Substitutions in an antibody Fv against an archaeal DUF424 domain-containing protein

The target, the DUF424 protein: MMGDDGAPGDYNEMSMCLRTYTIGGEVLVAVCDSELLGQRFTEKELQLEVSVSFFGQELASAAMLEMALEEATIANFVGERAVAWAIAFEYVDRENVLRIDGVPCAQMVRM

The starting Fv: VH: EVQLVQSGAEVKKPGESLKISCKGSGYKLADYIAGWVRQMPGKGLEWMGDINVVLKLPTYSEKFKVQVTISADKSISTAYLQWSSLKASDTAMYYCARNPGFMAPLGPSPFPYWGQGTLVTVSS VL: DIVMTQTPLSLSVTPGQPASISCRSSQSLVDSDGDIELHWYLQKPGQSPQLLIYKASNRFSGVPDRFSGSGSGTDFTLKISRVEAEDVGVYYCSQSLDDTTTFGQGTKVEIK

Co-folded model of the target and the binder:
Amino acid sequence: MMGDDGAPGDYNEMSMCLRTYTIGGEVLVAVCDSELLGQRFTEKELQLEVSVSFFGQELASAAMLEMALEEATIANFVGERAVAWAIAFEYVDRENVLRIDGVPCAQMVRM
Amino acid sequence: EVQLVQSGAEVKKPGESLKISCKGSGYKLADYIAGWVRQMPGKGLEWMGDINVVLKLPTYSEKFKVQVTISADKSISTAYLQWSSLKASDTAMYYCARNPGFMAPLGPSPFPYWGQGTLVTVSS
Amino acid sequence: DIVMTQTPLSLSVTPGQPASISCRSSQSLVDSDGDIELHWYLQKPGQSPQLLIYKASNRFSGVPDRFSGSGSGTDFTLKISRVEAEDVGVYYCSQSLDDTTTFGQGTKVEIK
């Protein structure tokens, strides 16, 4: 399977699911690696559920992610790709990544 | 280690206002469901309501929705329970409880973490 | 509102013997993801509640395997296979369906 890092814009399927919510004046963006969808991870007292009802099934392009996160007041990122993307684009600091059963999770909150 | 620290015990008179707090620490994520649970002396647990600390979107038990206000300050990871006018029947232990799971603020919430409780005594 | 009914309200158990607590909900607790939103808590004397079992049958971290949960739809059971002195306290079931929470009345467990 070929990596397609050179593909521009909307041609890139990042293998991540994206869903946006507007709730009480907040814009929440939920992003997860697509293969994690529907799975539950537990480590000690911590639990991570990557629910279809929250993360959705719609795959995101890079452009969709950028547009959604420009408007986001809160963003949840789950998975190696989603978290790496969030760090690379400076939405989250790598120091603030939590791992649950080896699965990285991070959150952006605009104050 | 996840910790929930509640504000200290209160002794109040009927008609007075009160705001008690619950501060969470030990998380790397701020997206938490914080619940408030009342326990009257010698009685069982009663859910009063909860709030997503980040979204500030409270849900109330029908019994309590006109009696208290639940609020949050996401910048300091703190949830609040507030009365505008206390009654003697508000004398009770008040627990905060939280689900620090990463999952959406709209999901179901077992409460793995509990604060130490805040005893509120309301008497003339 | 979903009503949670526990039975019995009180148990007196000889150490080492089993105990069983029943919880019944006024409606099904299965959510849209297929999870059962029924949980069990223990409040030991003078302490805050602690989570024992979540989503009907999953033991929370650190909970001994002598605790088990089971049930379907509206009828649920918490079992303690061999009661120990540290298990004394009040046990509560709760539901978390549809963004609400209700607790059962509690079951006080004591050692004879």

Binder residues are marked HC (heavy chain) or LC (light chain), and unmarked residues are the target's. Numbering is sequential along each chain. The site is mostly β-strand: CDR-H1 starts beside Leu98 and Gln107, CDR-H2 on Ile23, Ile74 and Val109, and CDR-H3 at Phe54 and a pocket lined by Leu48, Asn76, Val78, Cys105 and Ala106. All structures and binding outcomes here are computed predictions, not measurements.

HC Ala30 hydrogen-bonds to Gln107 through its backbone, HC Val54 touches Ile74 and Val109, HC Leu55 touches Ile23, and HC Pro100 grazes Leu46. Is complex formation favoured or disfavoured by HC Ala30Lys + HC Val54Phe + HC Leu55Phe + HC Pro100Gly?

Favoured, in the prediction, and this mutant becomes the running best. HC Lys30 adds Val109, both phenylalanines reach Glu26, and HC Phe55 also meets Leu28 and Ile74. Fuller coverage of this largely nonpolar patch may explain the gain, though no substitution is isolated.

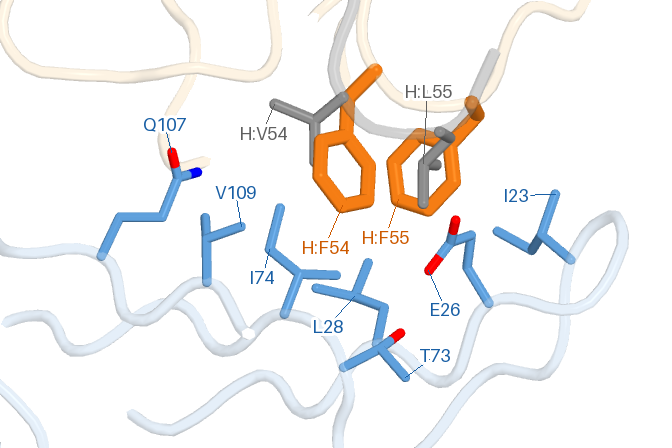
HC Leu55Phe + HC Val54Phe near Ile23, Glu26 and Ile74, with old side chains gray, new ones orange and target residues blue. These views use one predicted model apiece and draw its polar contacts as dashes; the text follows the consensus of the predictions, so the two can differ.

HC Ala104 grazes Glu49, Ser51 and Phe54, while HC Pro105 rests on Phe54. Would HC Ala104Ser + HC Pro105Leu be worth keeping?

Not especially; predicted binding barely changes, so neither is kept. The serine finds no steady partner, and the leucine simply inherits Phe54.

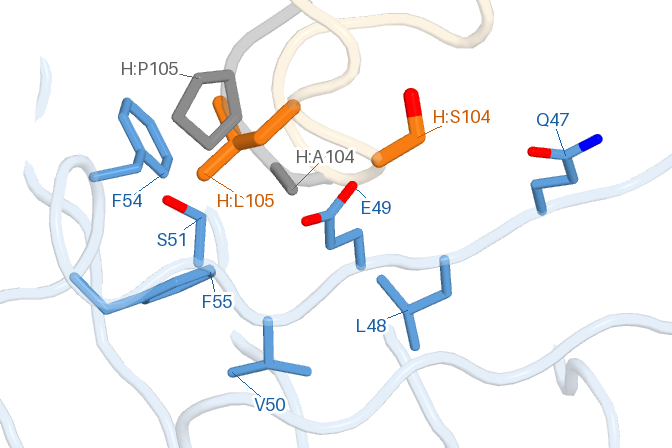
HC Pro105Leu + HC Ala104Ser near Glu49, Ser51 and Phe54.

HC Ala104 makes only glancing contacts, and LC Lys55 pairs with Glu49 beside the like-charged Arg40. True or false: HC Ala104Trp + LC Lys55Tyr would outperform the running best.

False, the two are predicted to tie. The tryptophan covers Ile23 and Phe54 and the tyrosine meets Arg40, perhaps only repaying the lost salt bridge. The running best stands.

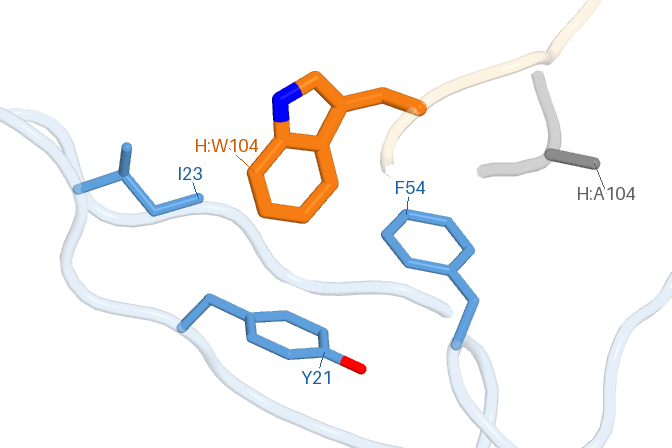
HC Ala104Trp near Tyr21, Ile23 and Phe54, with the old binder overlaid on the new pose.

HC Lys28 bonds to the Val97 backbone, and HC Asp31 contacts Ile74 and Gln107. HC Met103 now fills the pocket that HC Phe102 holds in the starting Fv. Could HC Lys28Thr + HC Asp31Leu + HC Met103Leu weaken the interaction?

Unlikely; it is expected to stay similar, and the mutant is set aside. The Val97 bond goes, but HC Leu31 keeps Ile74 and HC Leu103 occupies the pocket, plausibly because leucine resembles methionine in size and hydrophobicity.

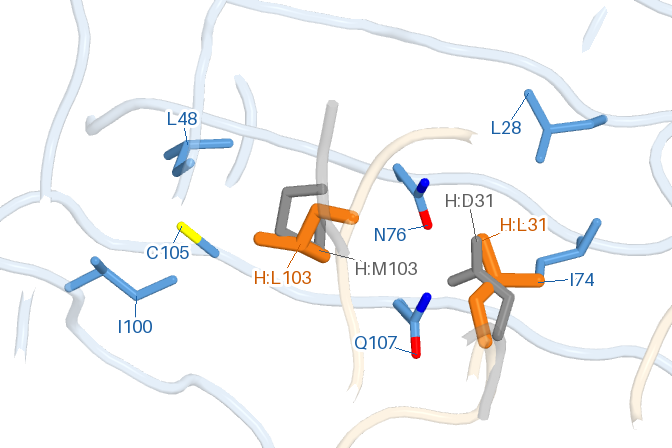
HC Met103Leu + HC Asp31Leu near Leu48, Ile74 and Asn76.

HC Ala104 still lies at the edge of Phe54. Up, down or flat: how does HC Ala104Phe affect binding?

Flat, as modelled, so alanine stays. The ring settles against Phe54, which alone seems to add little.

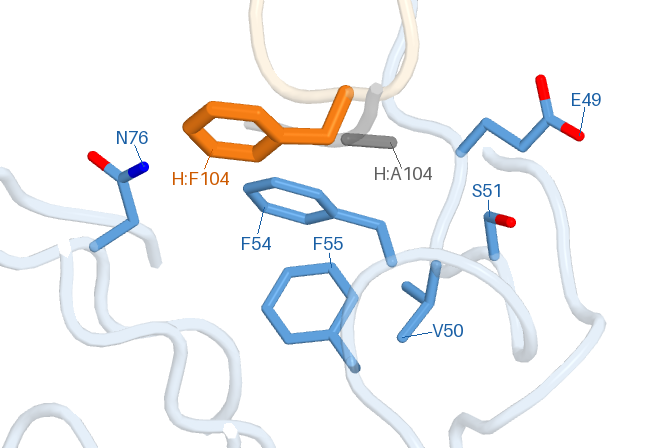
HC Ala104Phe near Glu49, Ser51 and Phe54.

HC Lys28 bonds to Val97, HC Met103 sits in the pocket, and LC Phe60 touches Glu45. What is the expected outcome of HC Lys28His + HC Met103Ile + LC Phe60Lys?

Probably unchanged binding, and nothing is carried forward. All three positions largely lose their contacts, while LC Asp33 gains a hydrogen bond to Ser53. The contacts do not readily explain the tie.

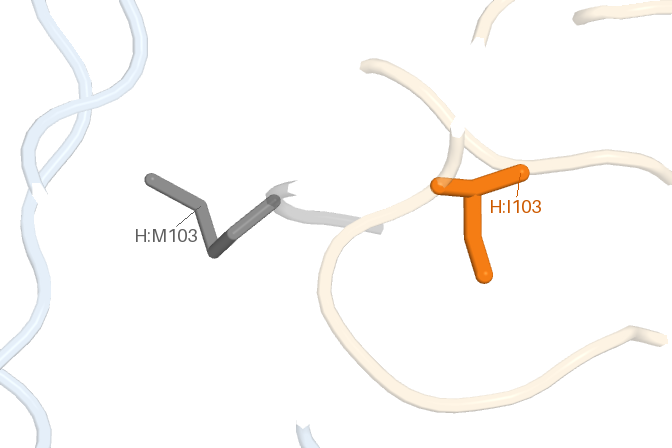
HC Met103Ile, with the old binder overlaid on the new pose and no target residue near enough to draw.

HC Gly101 and HC Phe102 only brush Gln47. Is complex formation favoured or disfavoured by HC Gly101Leu + HC Phe102Leu?

Favoured, by prediction, and both join the running best. HC Leu101 lies against Gln47 and Glu49. HC Leu102 meets Leu46 and Ile100 and forms a backbone-to-backbone hydrogen bond with Gln47. Together they probably seat the loop along this strand.

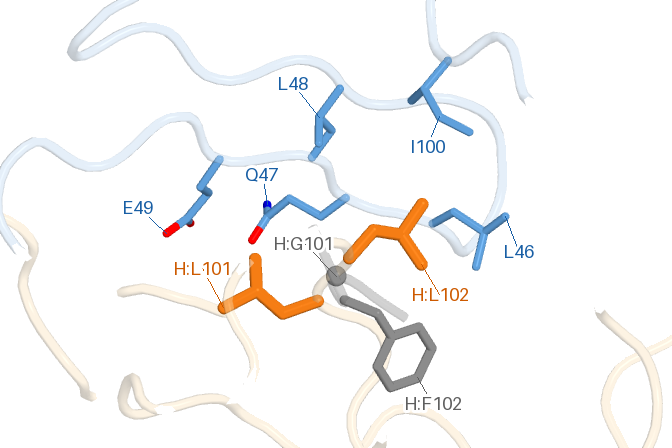
HC Phe102Leu + HC Gly101Leu near Leu46, Gln47, Glu49 and Ile100.

HC Tyr27 grazes Leu46, HC Leu57 touches Ile23, HC Gly100 now pairs with the Gln47 backbone, and LC Asp35 forms a salt bridge with Arg40. Would HC Tyr27Phe + HC Leu57Asp + HC Gly100Asp + LC Asp35Arg be worth keeping?

No, predicted binding declines. HC Asp100 loses the backbone bond, HC Asp57 sets a charge against nonpolar Ile23, and LC Arg35 pairs with Glu49 but faces Arg40. Any of these could be costly.

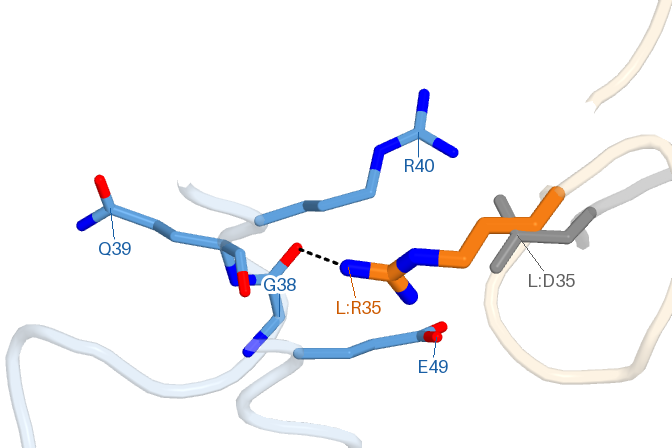
LC Asp35Arg near Gly38, Arg40 and Glu49.

HC Leu29 touches Leu98 and Gln107, HC Ala104 now rests on Phe54, and HC Tyr113 touches Glu45. True or false: HC Leu29Ile + HC Ala104Phe + HC Tyr113Leu would outperform the running best.

True, it is predicted to, and it takes over. HC Phe104 spans Ser51 and Phe54, and HC Pro105 gains Leu28, although the other two substitutions give up Leu98 and Glu45. Since HC Ala104Phe alone ties earlier, the gain may depend on its companions or on the remodelled loop.

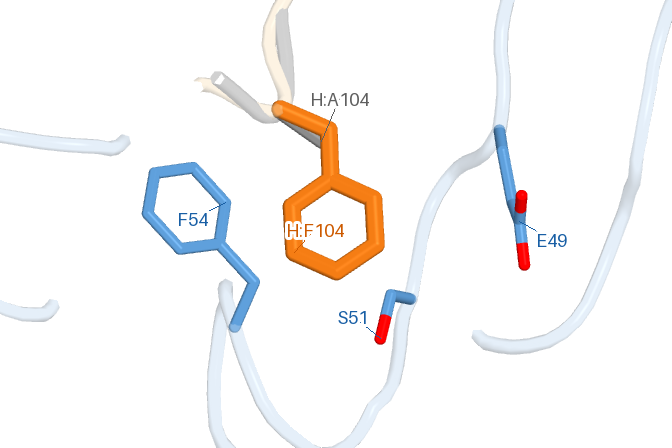
HC Ala104Phe beside Glu49, Ser51 and Phe54.

HC Leu102 holds Leu46, Gln47 and Ile100, with HC Met103 in the pocket. Could HC Leu102Phe + HC Met103Leu weaken the interaction?

Yes, weakening is predicted, and the pair is dropped. The phenylalanine takes the pocket, leaving HC Leu103 mostly out of contact, and both backbone bonds to Gln47 vanish. The loop appears to slip out of register.

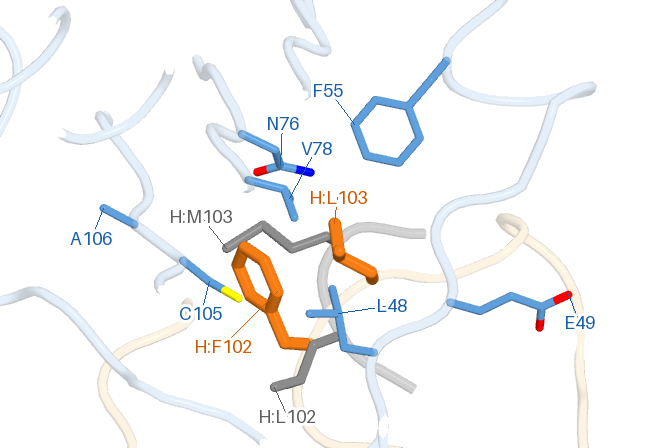
HC Met103Leu + HC Leu102Phe near Leu48, Asn76 and Cys105.

Start again with HC Leu102 against Leu46 and Ile100. Up, down or flat: how does HC Leu102Phe alone affect binding?

Down, as computed, so leucine stays. The phenylalanine keeps the Gln47 bond but turns toward Leu48 and Phe55, and HC Met103 loses Ala106. This isolated change suggests that leucine fits here with less disturbance to its neighbours.

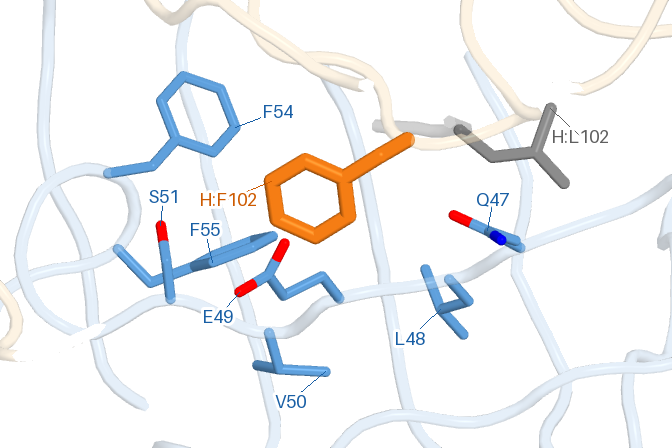
HC Leu102Phe near Gln47, Leu48 and Phe55.

LC Lys55 lies close to Arg40. What is the expected outcome of LC Lys55Gln?

Probably improved binding, and the running best adopts it. Neutral glutamine only skims Arg40, so relief of charge repulsion is a likely reason. HC Met103 also gains a backbone hydrogen bond to Asn76. The earlier tyrosine removes the charge too, but it comes with another substitution and costs a salt bridge that is absent by now.

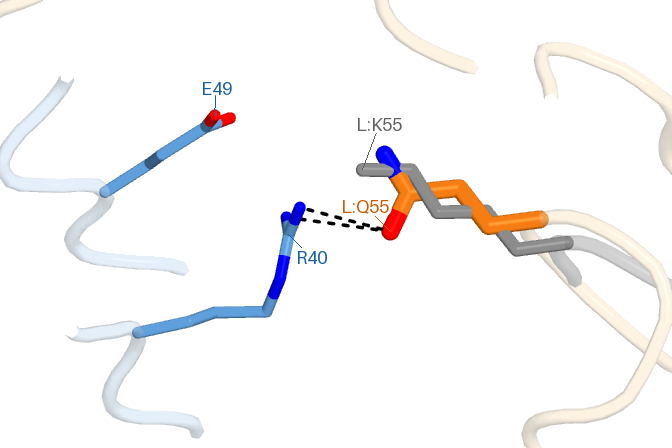
LC Lys55Gln near Arg40 and Glu49.

HC Leu102 touches Leu46 and Ile100, HC Met103 fills the pocket, and HC Phe104 and HC Pro105 share Phe54. Is complex formation favoured or disfavoured by HC Leu102Phe + HC Met103Phe + HC Phe104Gly + HC Pro105Ser?

Strongly disfavoured in the prediction, so it is discarded. HC Phe103 enters the pocket and makes new backbone bonds, but the glycine and serine hardly reach Phe54. Lost nonpolar packing probably compounds the cost of replacing HC Leu102.

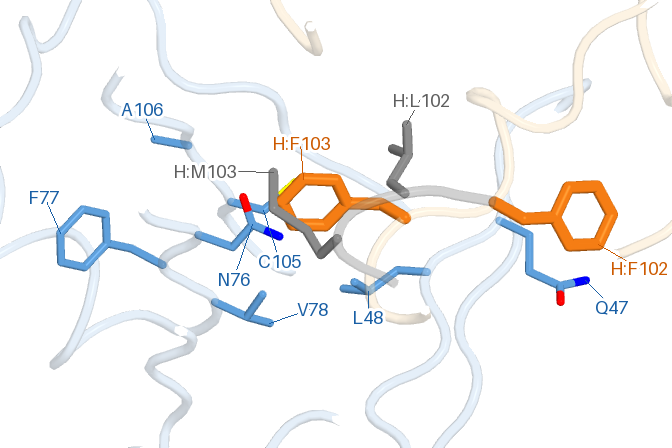
HC Met103Phe + HC Leu102Phe near Gln47, Leu48, Asn76 and Cys105.

HC Phe54 covers Glu26, Ile74 and Val109, while HC Phe104 covers the target's Glu49, Ser51 and Phe54. Would HC Phe54Val + HC Phe104Arg be worth keeping?

No, modelled binding declines. The valine retains only Ile74. The arginine forms a salt bridge with Glu49, which apparently cannot make up for the reduced packing.

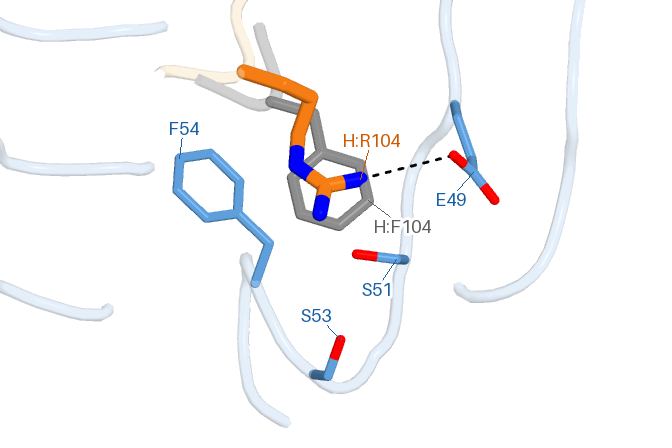
HC Phe104Arg near the target's Glu49, Ser51 and Phe54.

LC Asp33 hydrogen-bonds to Ser51 and Ser53, close to Glu49. True or false: LC Asp33Glu would outperform the running best.

False, a tie is predicted, and aspartate stays. The longer acid keeps both bonds and the same like-charged neighbour, so the chemistry seems little altered.

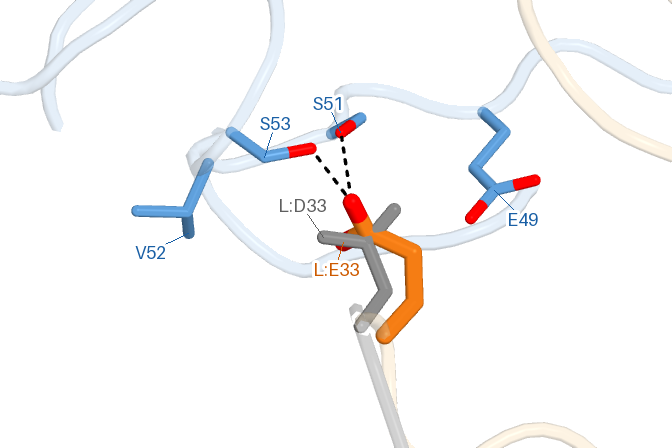
LC Asp33Glu near Glu49, Ser51 and Ser53.

HC Tyr27 rests on Leu46, HC Asp31 bonds to Gln107, and HC Phe55 covers Ile23, Glu26 and Ile74. Could HC Tyr27Asn + HC Asp31Tyr + HC Phe55Ile weaken the interaction?

Yes, a large loss is predicted, and the running best stands. HC Asn27 loses Leu46, HC Ile55 keeps only Ile23, and HC Tyr31 trades the hydrogen bond for Leu28 and Ile74. One new ring seemingly cannot replace two removed elsewhere.

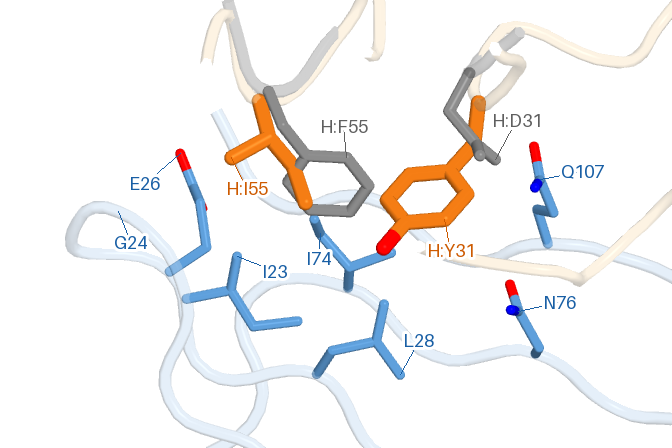
HC Phe55Ile + HC Asp31Tyr near Ile23, Leu28, Ile74 and Gln107.

HC Tyr27 touches Leu46, HC Lys28 bonds to the Glu95 backbone, HC Met103 holds the pocket, and LC Phe60 touches Lys44 and Glu45. Up, down or flat: how does HC Tyr27Trp + HC Lys28Thr + HC Met103Trp + LC Phe60Tyr affect binding?

Far down, as computed, and it is not kept. HC Trp103 occupies the pocket without the Asn76 bond, HC Leu102 leaves Leu46, and the Glu95 bond disappears. The bulky indole may distort the loop, though its share is not isolated.

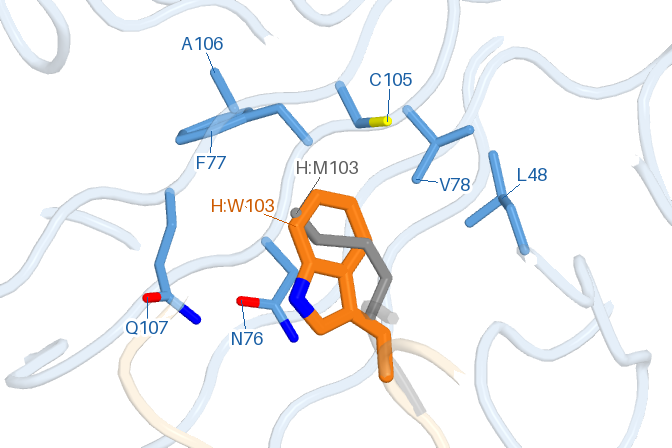
HC Met103Trp near Leu48, Asn76, Val78 and Cys105.

The overall best, predicted to bind far better than the start, carries HC Leu29Ile + HC Ala30Lys + HC Val54Phe + HC Leu55Phe + HC Pro100Gly + HC Gly101Leu + HC Phe102Leu + HC Ala104Phe + HC Tyr113Leu + LC Lys55Gln.

Its sequence: VH: EVQLVQSGAEVKKPGESLKISCKGSGYKIKDYIAGWVRQMPGKGLEWMGDINVFFKLPTYSEKFKVQVTISADKSISTAYLQWSSLKASDTAMYYCARNGLLMFPLGPSPFPLWGQGTLVTVSS VL: DIVMTQTPLSLSVTPGQPASISCRSSQSLVDSDGDIELHWYLQKPGQSPQLLIYQASNRFSGVPDRFSGSGSGTDFTLKISRVEAEDVGVYYCSQSLDDTTTFGQGTKVEIK

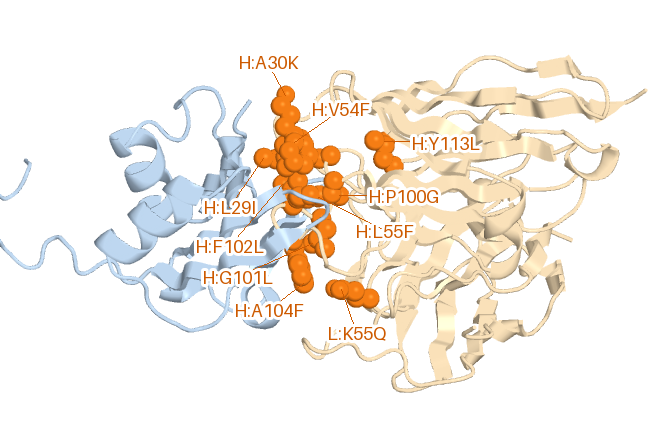
The final complex, with the target pale blue, the binder pale orange and side chains that differ from the start as orange spheres.

The predictions favour a CDR-H3 that pairs with the Gln47 backbone through HC Gly100 and HC Leu102, sets that leucine on Leu46 and Ile100, and puts a medium-sized nonpolar side chain such as HC Met103 in the pocket. They also favour neutral LC Gln55 near Arg40. On the evidence of combined substitutions, they prefer aromatic HC Phe54 and HC Phe55 over the Ile23, Ile74 and Val109 patch, with HC Phe104 and HC Pro105 covering the target's Phe54.

The clearest thing to avoid is phenylalanine in place of HC Leu102. The predictions also disfavour combinations that put an aromatic ring at HC position 103, shrink the CDR-H2 rings, or introduce acids at HC positions 57 and 100 along with a positive charge beside Arg40.